A nanobody against the protease CtpA

The target is the carboxy-terminal processing protease CtpA, represented by this sequence: MHEQLLTSVLSDLNSSSVDITSSAVISTDGLPIAHLLPDSVDADRVGAMSAALLALGNRTTRELACGELEQVIVKGKTGYTLLIQAGGSNVLCLTAKESAKLGLILLDARRAARSIVDITK

The starting nanobody, numbered sequentially along its chain, is: QVQLQESGGGLVQPGGSLRLSCAASGSISSMNFMGWYRQDPGKGRELVALISSEGETHYAGSVKGRFTISRDNAKNTVYLEMSSLKPEDTAVYYCNAKRELSKSTFLSFWGQGTQVTVSS

All structures and outcomes here are computed predictions, and none comes from a binding experiment.

The first mutant is Glu56Thr in the binder's CDR2, where the glutamate hydrogen-bonds to target His2 and rests against Leu5. The score finds it about equal to the starting design, which remains the incumbent, or best design so far. Threonine only grazes target Leu5, so the bond to His2 appears dispensable.

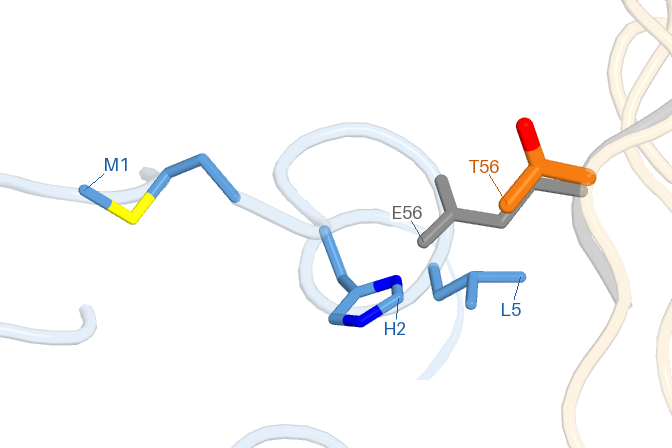
Glu56Thr near target Met1, His2 and Leu5, with the old side chain gray, the new one orange and target residues blue. Only one of the repeated predictions is pictured each time, with dashes for its possible hydrogen bonds; the text goes by what most predictions agree on, which may be fewer bonds.

Ser104Asp alters a CDR3 serine that brushes the target's Leu36, Leu37 and Pro38. This mutant is far inferior by the score and is dropped. No reliable binding pose emerges, perhaps because a carboxylate would have to shed water beside these nonpolar residues without compensation.

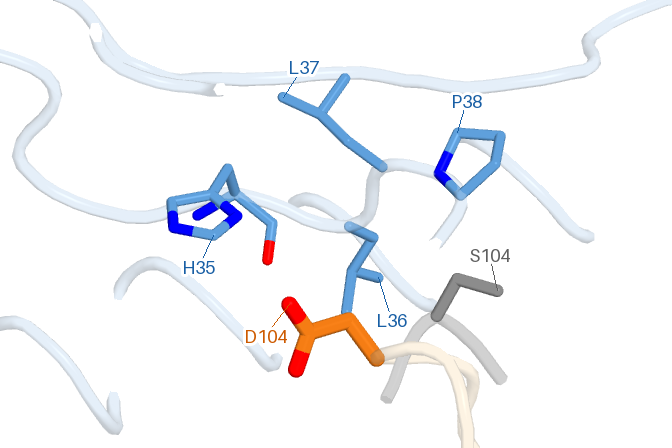
Ser104Asp, laid onto the earlier pose beside target Leu36, Leu37 and Pro38.

Glu56Tyr returns to the glutamate that touches target His2 and Leu5. The score is essentially unchanged, and the incumbent stays. Tyrosine lies against target Met1, while binder Glu54 gains a hydrogen bond to target Gln4. Position 56 seems to accept quite different side chains.

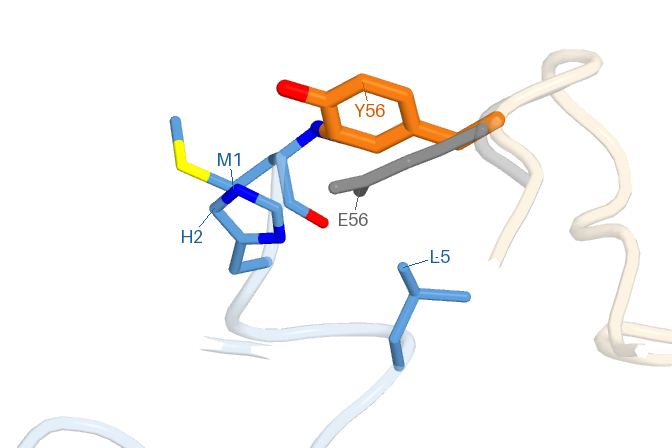
Glu56Tyr with target Met1, His2 and Leu5.

Ser104Thr/Phe106Tyr changes two CDR3 residues: the serine at the edge of target Leu36 to Pro38, and a phenylalanine lying against target Thr7, Ser11 and Leu36. Superior by the score, the pair becomes the incumbent. Thr104 now sits against target Leu37 and Pro38, and Tyr106 keeps the old ring's partners. Threonine's extra methyl group plausibly suits the nonpolar loop, although neither substitution is tested alone.

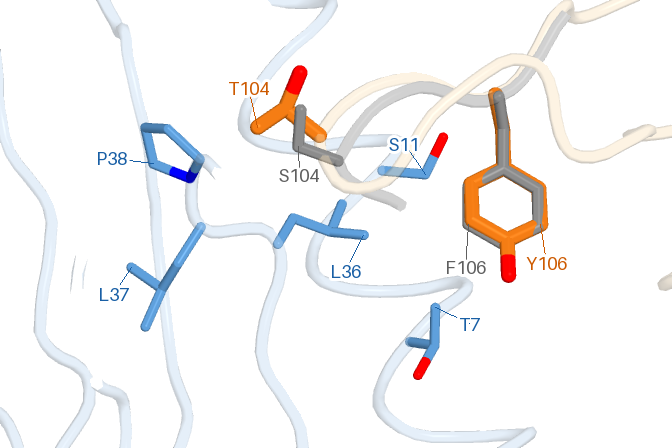
Ser104Thr/Phe106Tyr with target Thr7, Ser11, Leu36, Leu37 and Pro38.

His58Glu replaces a CDR2 histidine in contact with target Leu5, Asp118 and Ile119. It proves superior by the score and is carried forward. The pose shifts, and Glu58 lies against target His2, Gln4 and Leu5, hydrogen-bonding to the backbone of Glu3, Gln4 and Leu5. These three begin a helix, where exposed amide groups and the positive end of the helix dipole probably favor a negative charge. Binder Tyr37 gains a hydrogen bond to target Ser8, and binder Leu47 and Leu50 reach target Leu5 and Gln4, respectively. In exchange, binder Phe33 leaves target Ser8, and binder Ser52 leaves target Gln4.

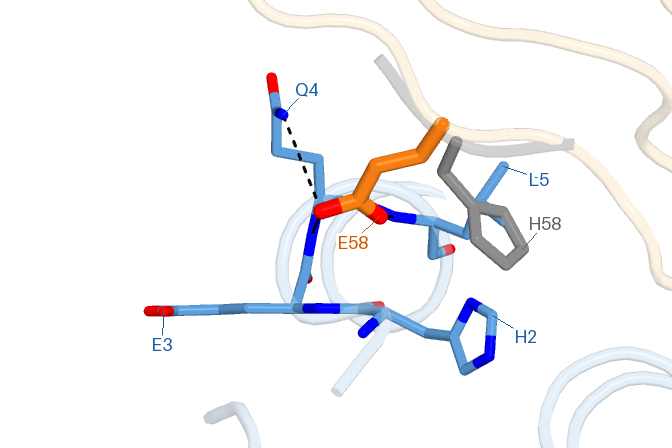
His58Glu beside target His2 to Leu5, with the old binder laid onto the new pose.

In Thr57Pro/Lys98Arg, the original CDR2 threonine only skims target Gln4, whereas the CDR3 lysine hydrogen-bonds to target Ser8, touches Ser11 and forms a salt bridge with Asp12. The score rates this mutant inferior, and it is set aside. Pro57 stays marginal, and Arg98 keeps the salt bridge while bonding to both serines. The backbone of binder Glu56 gains a bond to target Gln4, but binder Tyr37 loses its hydrogen bond and packing with target Asp12. The bulkier arginine may displace that tyrosine, or proline may strain CDR2.

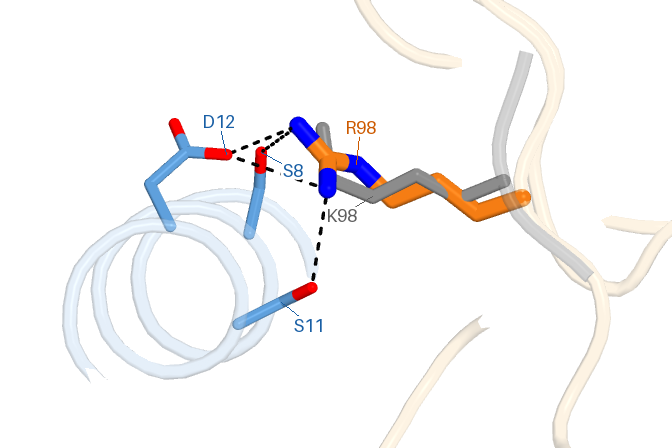
Lys98Arg with target Ser8, Ser11 and Asp12.

Thr105Arg lengthens a CDR3 residue that has no persistent contact with the target. The result is superior by the score and takes over as incumbent. Arginine lies along target Asn14 and hydrogen-bonds to the backbone of Asn14, Ser17 and Ile20. Its long, positively charged side chain probably suits the carbonyl oxygens left exposed where the helix ends and turns into a loop.

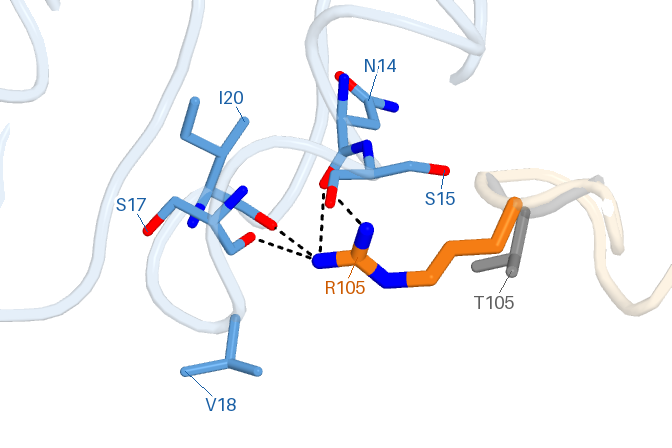
Thr105Arg with target Asn14, Ser17 and Ile20.

Leu50Gln/Arg105Tyr exchanges both the CDR2 leucine resting on target Gln4 and Leu5 and the arginine bonded to the backbone at the helix end. By the score it is far inferior, so both old residues stay. The complex cannot be placed with confidence. Tyrosine is unlikely to reproduce arginine's bonds, and glutamine may spoil a nonpolar contact, but their effects cannot be separated.

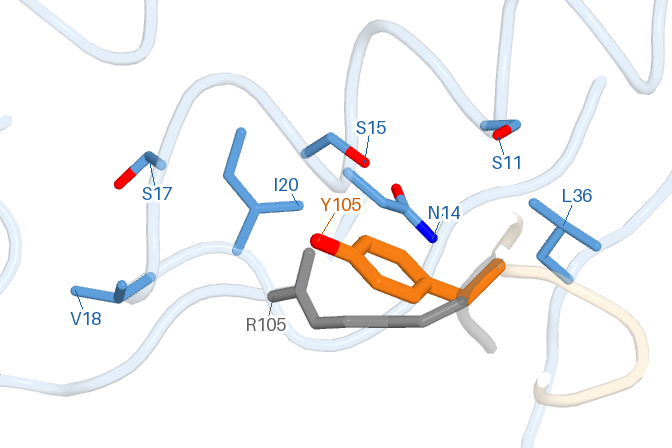
Arg105Tyr, laid onto the earlier pose near target Asn14, Ser17 and Ile20.

Glu58Asp/Lys103Ser shortens the glutamate bonded to target Gln4 and Leu5 and replaces a CDR3 lysine that touches target Asp39. The mutant scores about level with the incumbent and is not adopted. Asp58 gives up the backbone bonds, but hydrogen-bonds to target His2 and still touches Leu5. Ser103 bonds to the backbone of target Leu37 and Asp39 and contacts Pro38, while binder Phe33 reaches target Thr7. Negative charge near the helix start may matter more than the exact bonding pattern.

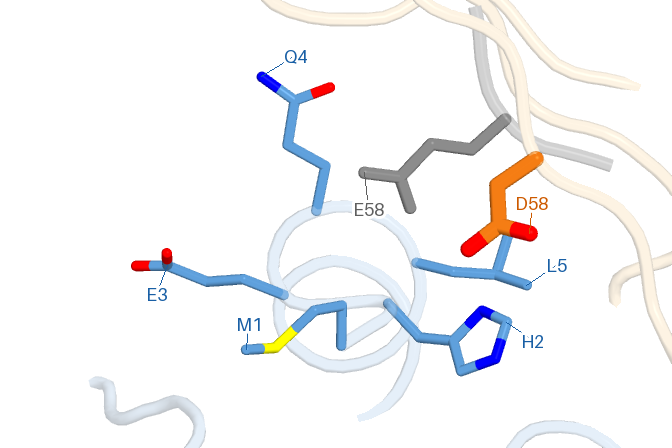
Glu58Asp with target Met1 to Leu5.

Leu50Tyr puts an aromatic ring in place of the leucine against target Gln4 and Leu5. It is inferior by the score, and leucine is retained. Tyrosine keeps target Leu5, leaves Gln4, and both touches and hydrogen-bonds to Ser8. Binder Leu47, Glu56 and Glu58 also gain interactions, so the contacts do not readily explain the decline.

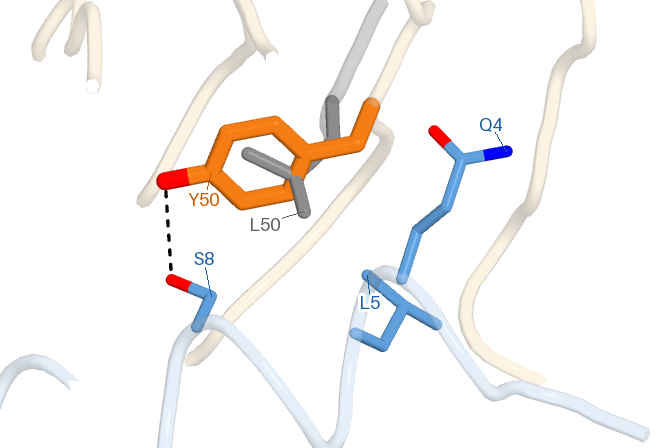
Leu50Tyr with target Gln4, Leu5 and Ser8.

Lys98Glu/Thr104His affects the lysine that touches target Ser11 and pairs with Asp12, and the threonine that lies on target Leu36 to Pro38 while its backbone bonds to Asn14. The score places it far below the incumbent, and it is discarded. With no dependable pose, the causes can only be inferred: glutamate may repel target Asp12, and histidine may be too large or polar for the loop.

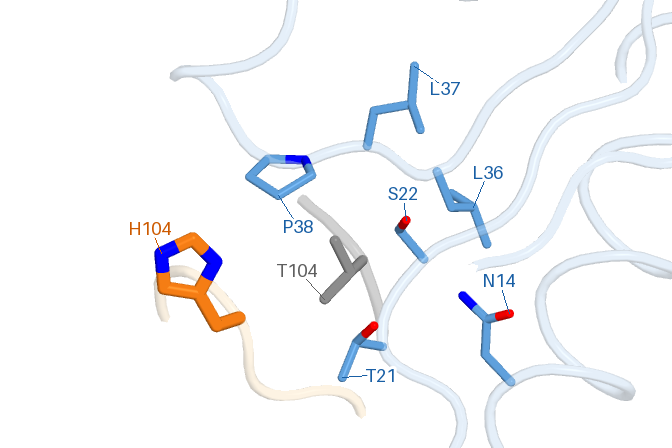
Thr104His, laid onto the earlier pose near target Asn14 and Leu36 to Pro38.

Phe33Met/Glu56Lys replaces a CDR1 ring that leans on target Gln4 and a CDR2 glutamate that now scarcely reaches the same residue. This combination is superior by the score, and both substitutions are kept. Met33 contacts target Thr7, the backbone of Lys56 hydrogen-bonds to target Gln4, and binder Leu47 adds a contact with target Ser8. Flexible methionine may fit the helix more easily, or the charge reversal may help, although the lysine forms no salt bridge. Neither can be credited alone.

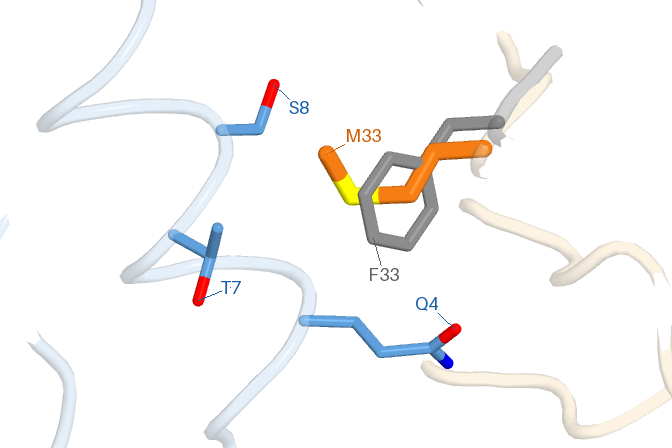
Phe33Met with target Gln4, Thr7 and Ser8.

Thr104Val swaps a hydroxyl for a methyl group in the residue lying on target Leu36, Leu37 and Pro38. The score hardly distinguishes the two, so threonine stays. Valine preserves that packing and the bond from its own backbone to target Asn14, suggesting that a compact, branched shape counts for more here than the hydroxyl.

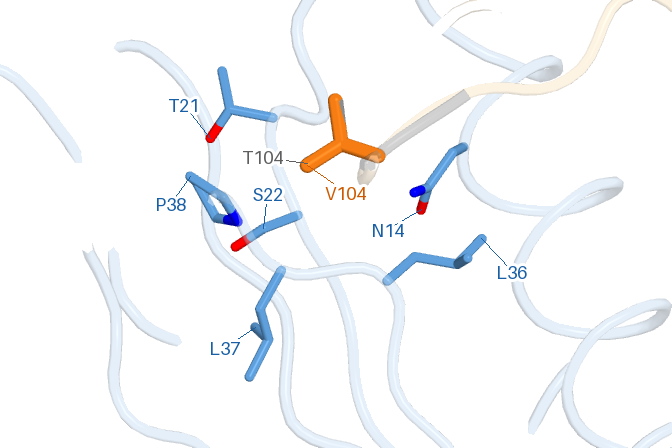
Thr104Val with target Asn14 and Leu36 to Pro38.

Leu50Gln/Tyr106Ser removes the leucine on target Gln4 and Leu5 together with the ring on target Thr7, Ser11 and Leu36. Far inferior by the score, it leaves the incumbent in place. No trustworthy pose is found. Lost packing at either or both sites is a likely cause, and since Leu50Gln never appears alone, its share is unknown.

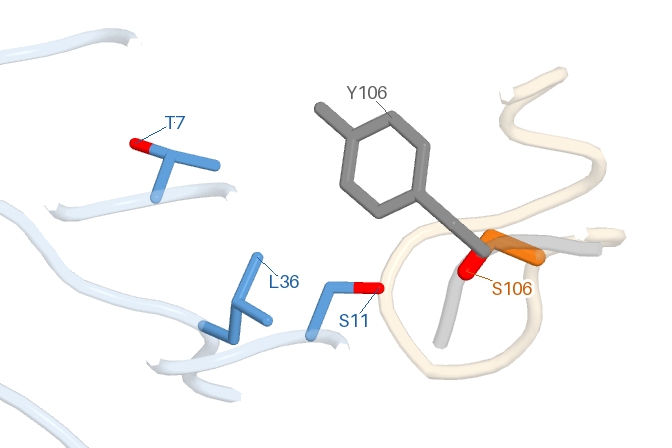
Tyr106Ser, laid onto the earlier pose beside target Thr7, Ser11 and Leu36.

Lys103Ser, now on its own, replaces the lysine touching target Asp39. It is comparable to the incumbent by the score and is not taken up. Serine again contacts target Pro38 and bonds to the backbone of Leu37 and Asp39. These bonds may merely replace bonds to water, for no net gain.

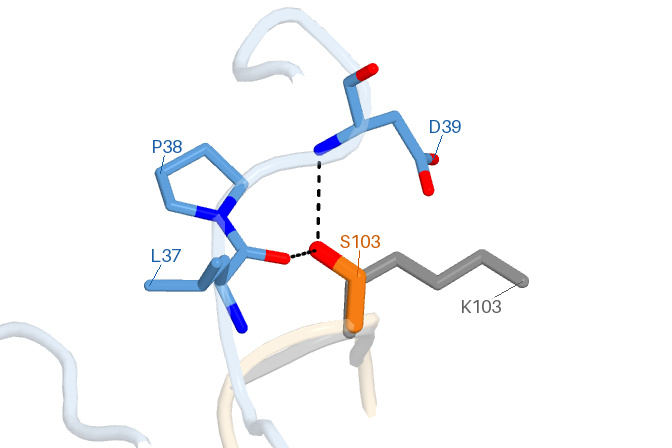
Lys103Ser with target Leu37, Pro38 and Asp39.

The best design overall carries Phe33Met/Glu56Lys/His58Glu/Ser104Thr/Thr105Arg/Phe106Tyr. It is far superior to the start by the score, and its interface is predicted with confidence. Its sequence is: QVQLQESGGGLVQPGGSLRLSCAASGSISSMNMMGWYRQDPGKGRELVALISSEGKTEYAGSVKGRFTISRDNAKNTVYLEMSSLKPEDTAVYYCNAKRELSKTRYLSFWGQGTQVTVSS

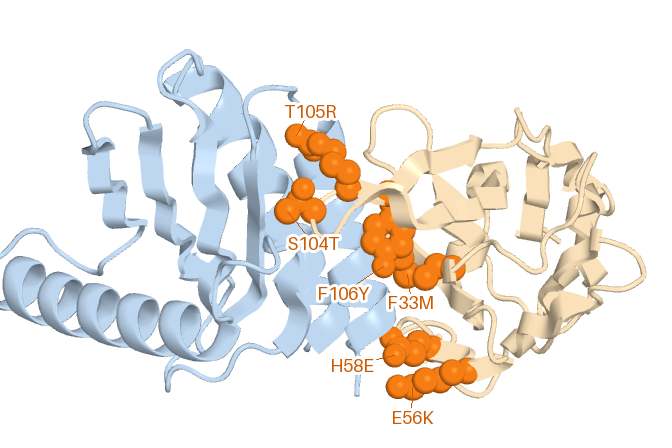
The final complex, with the target pale blue, the binder pale orange and side chains that differ from the start as orange spheres.

The predictions favor a binder that follows the target's first helix and meets each end with a complementary charge. At the start of the helix, binder position 58 prefers an acid: glutamate bonds to the backbone of target Gln4 and Leu5, and aspartate appears tolerable alongside Ser103. At the other end, binder Arg105 reaches the backbone of target Asn14, Ser17 and Ile20. Between them, binder Lys98 and framework Tyr37 engage target Ser8 and Asp12.

Around these polar anchors, the favored binder has leucines at 47 and 50 against target Leu5, methionine at 33 on target Thr7, an aromatic ring at 106 across target Thr7, Ser11 and Leu36, and compact threonine or valine at 104 on the loop from target Leu36 to Pro38. Binder positions 56 and 103 are more permissive. The predictions disfavor aspartate at 104 and tyrosine at 50. On the less certain evidence of paired substitutions, they also argue against glutamine at 50, proline at 57, histidine at 104, serine at 106, and replacing Lys98 or Arg105. Additional hydrogen bonds do not by themselves ensure better predicted binding.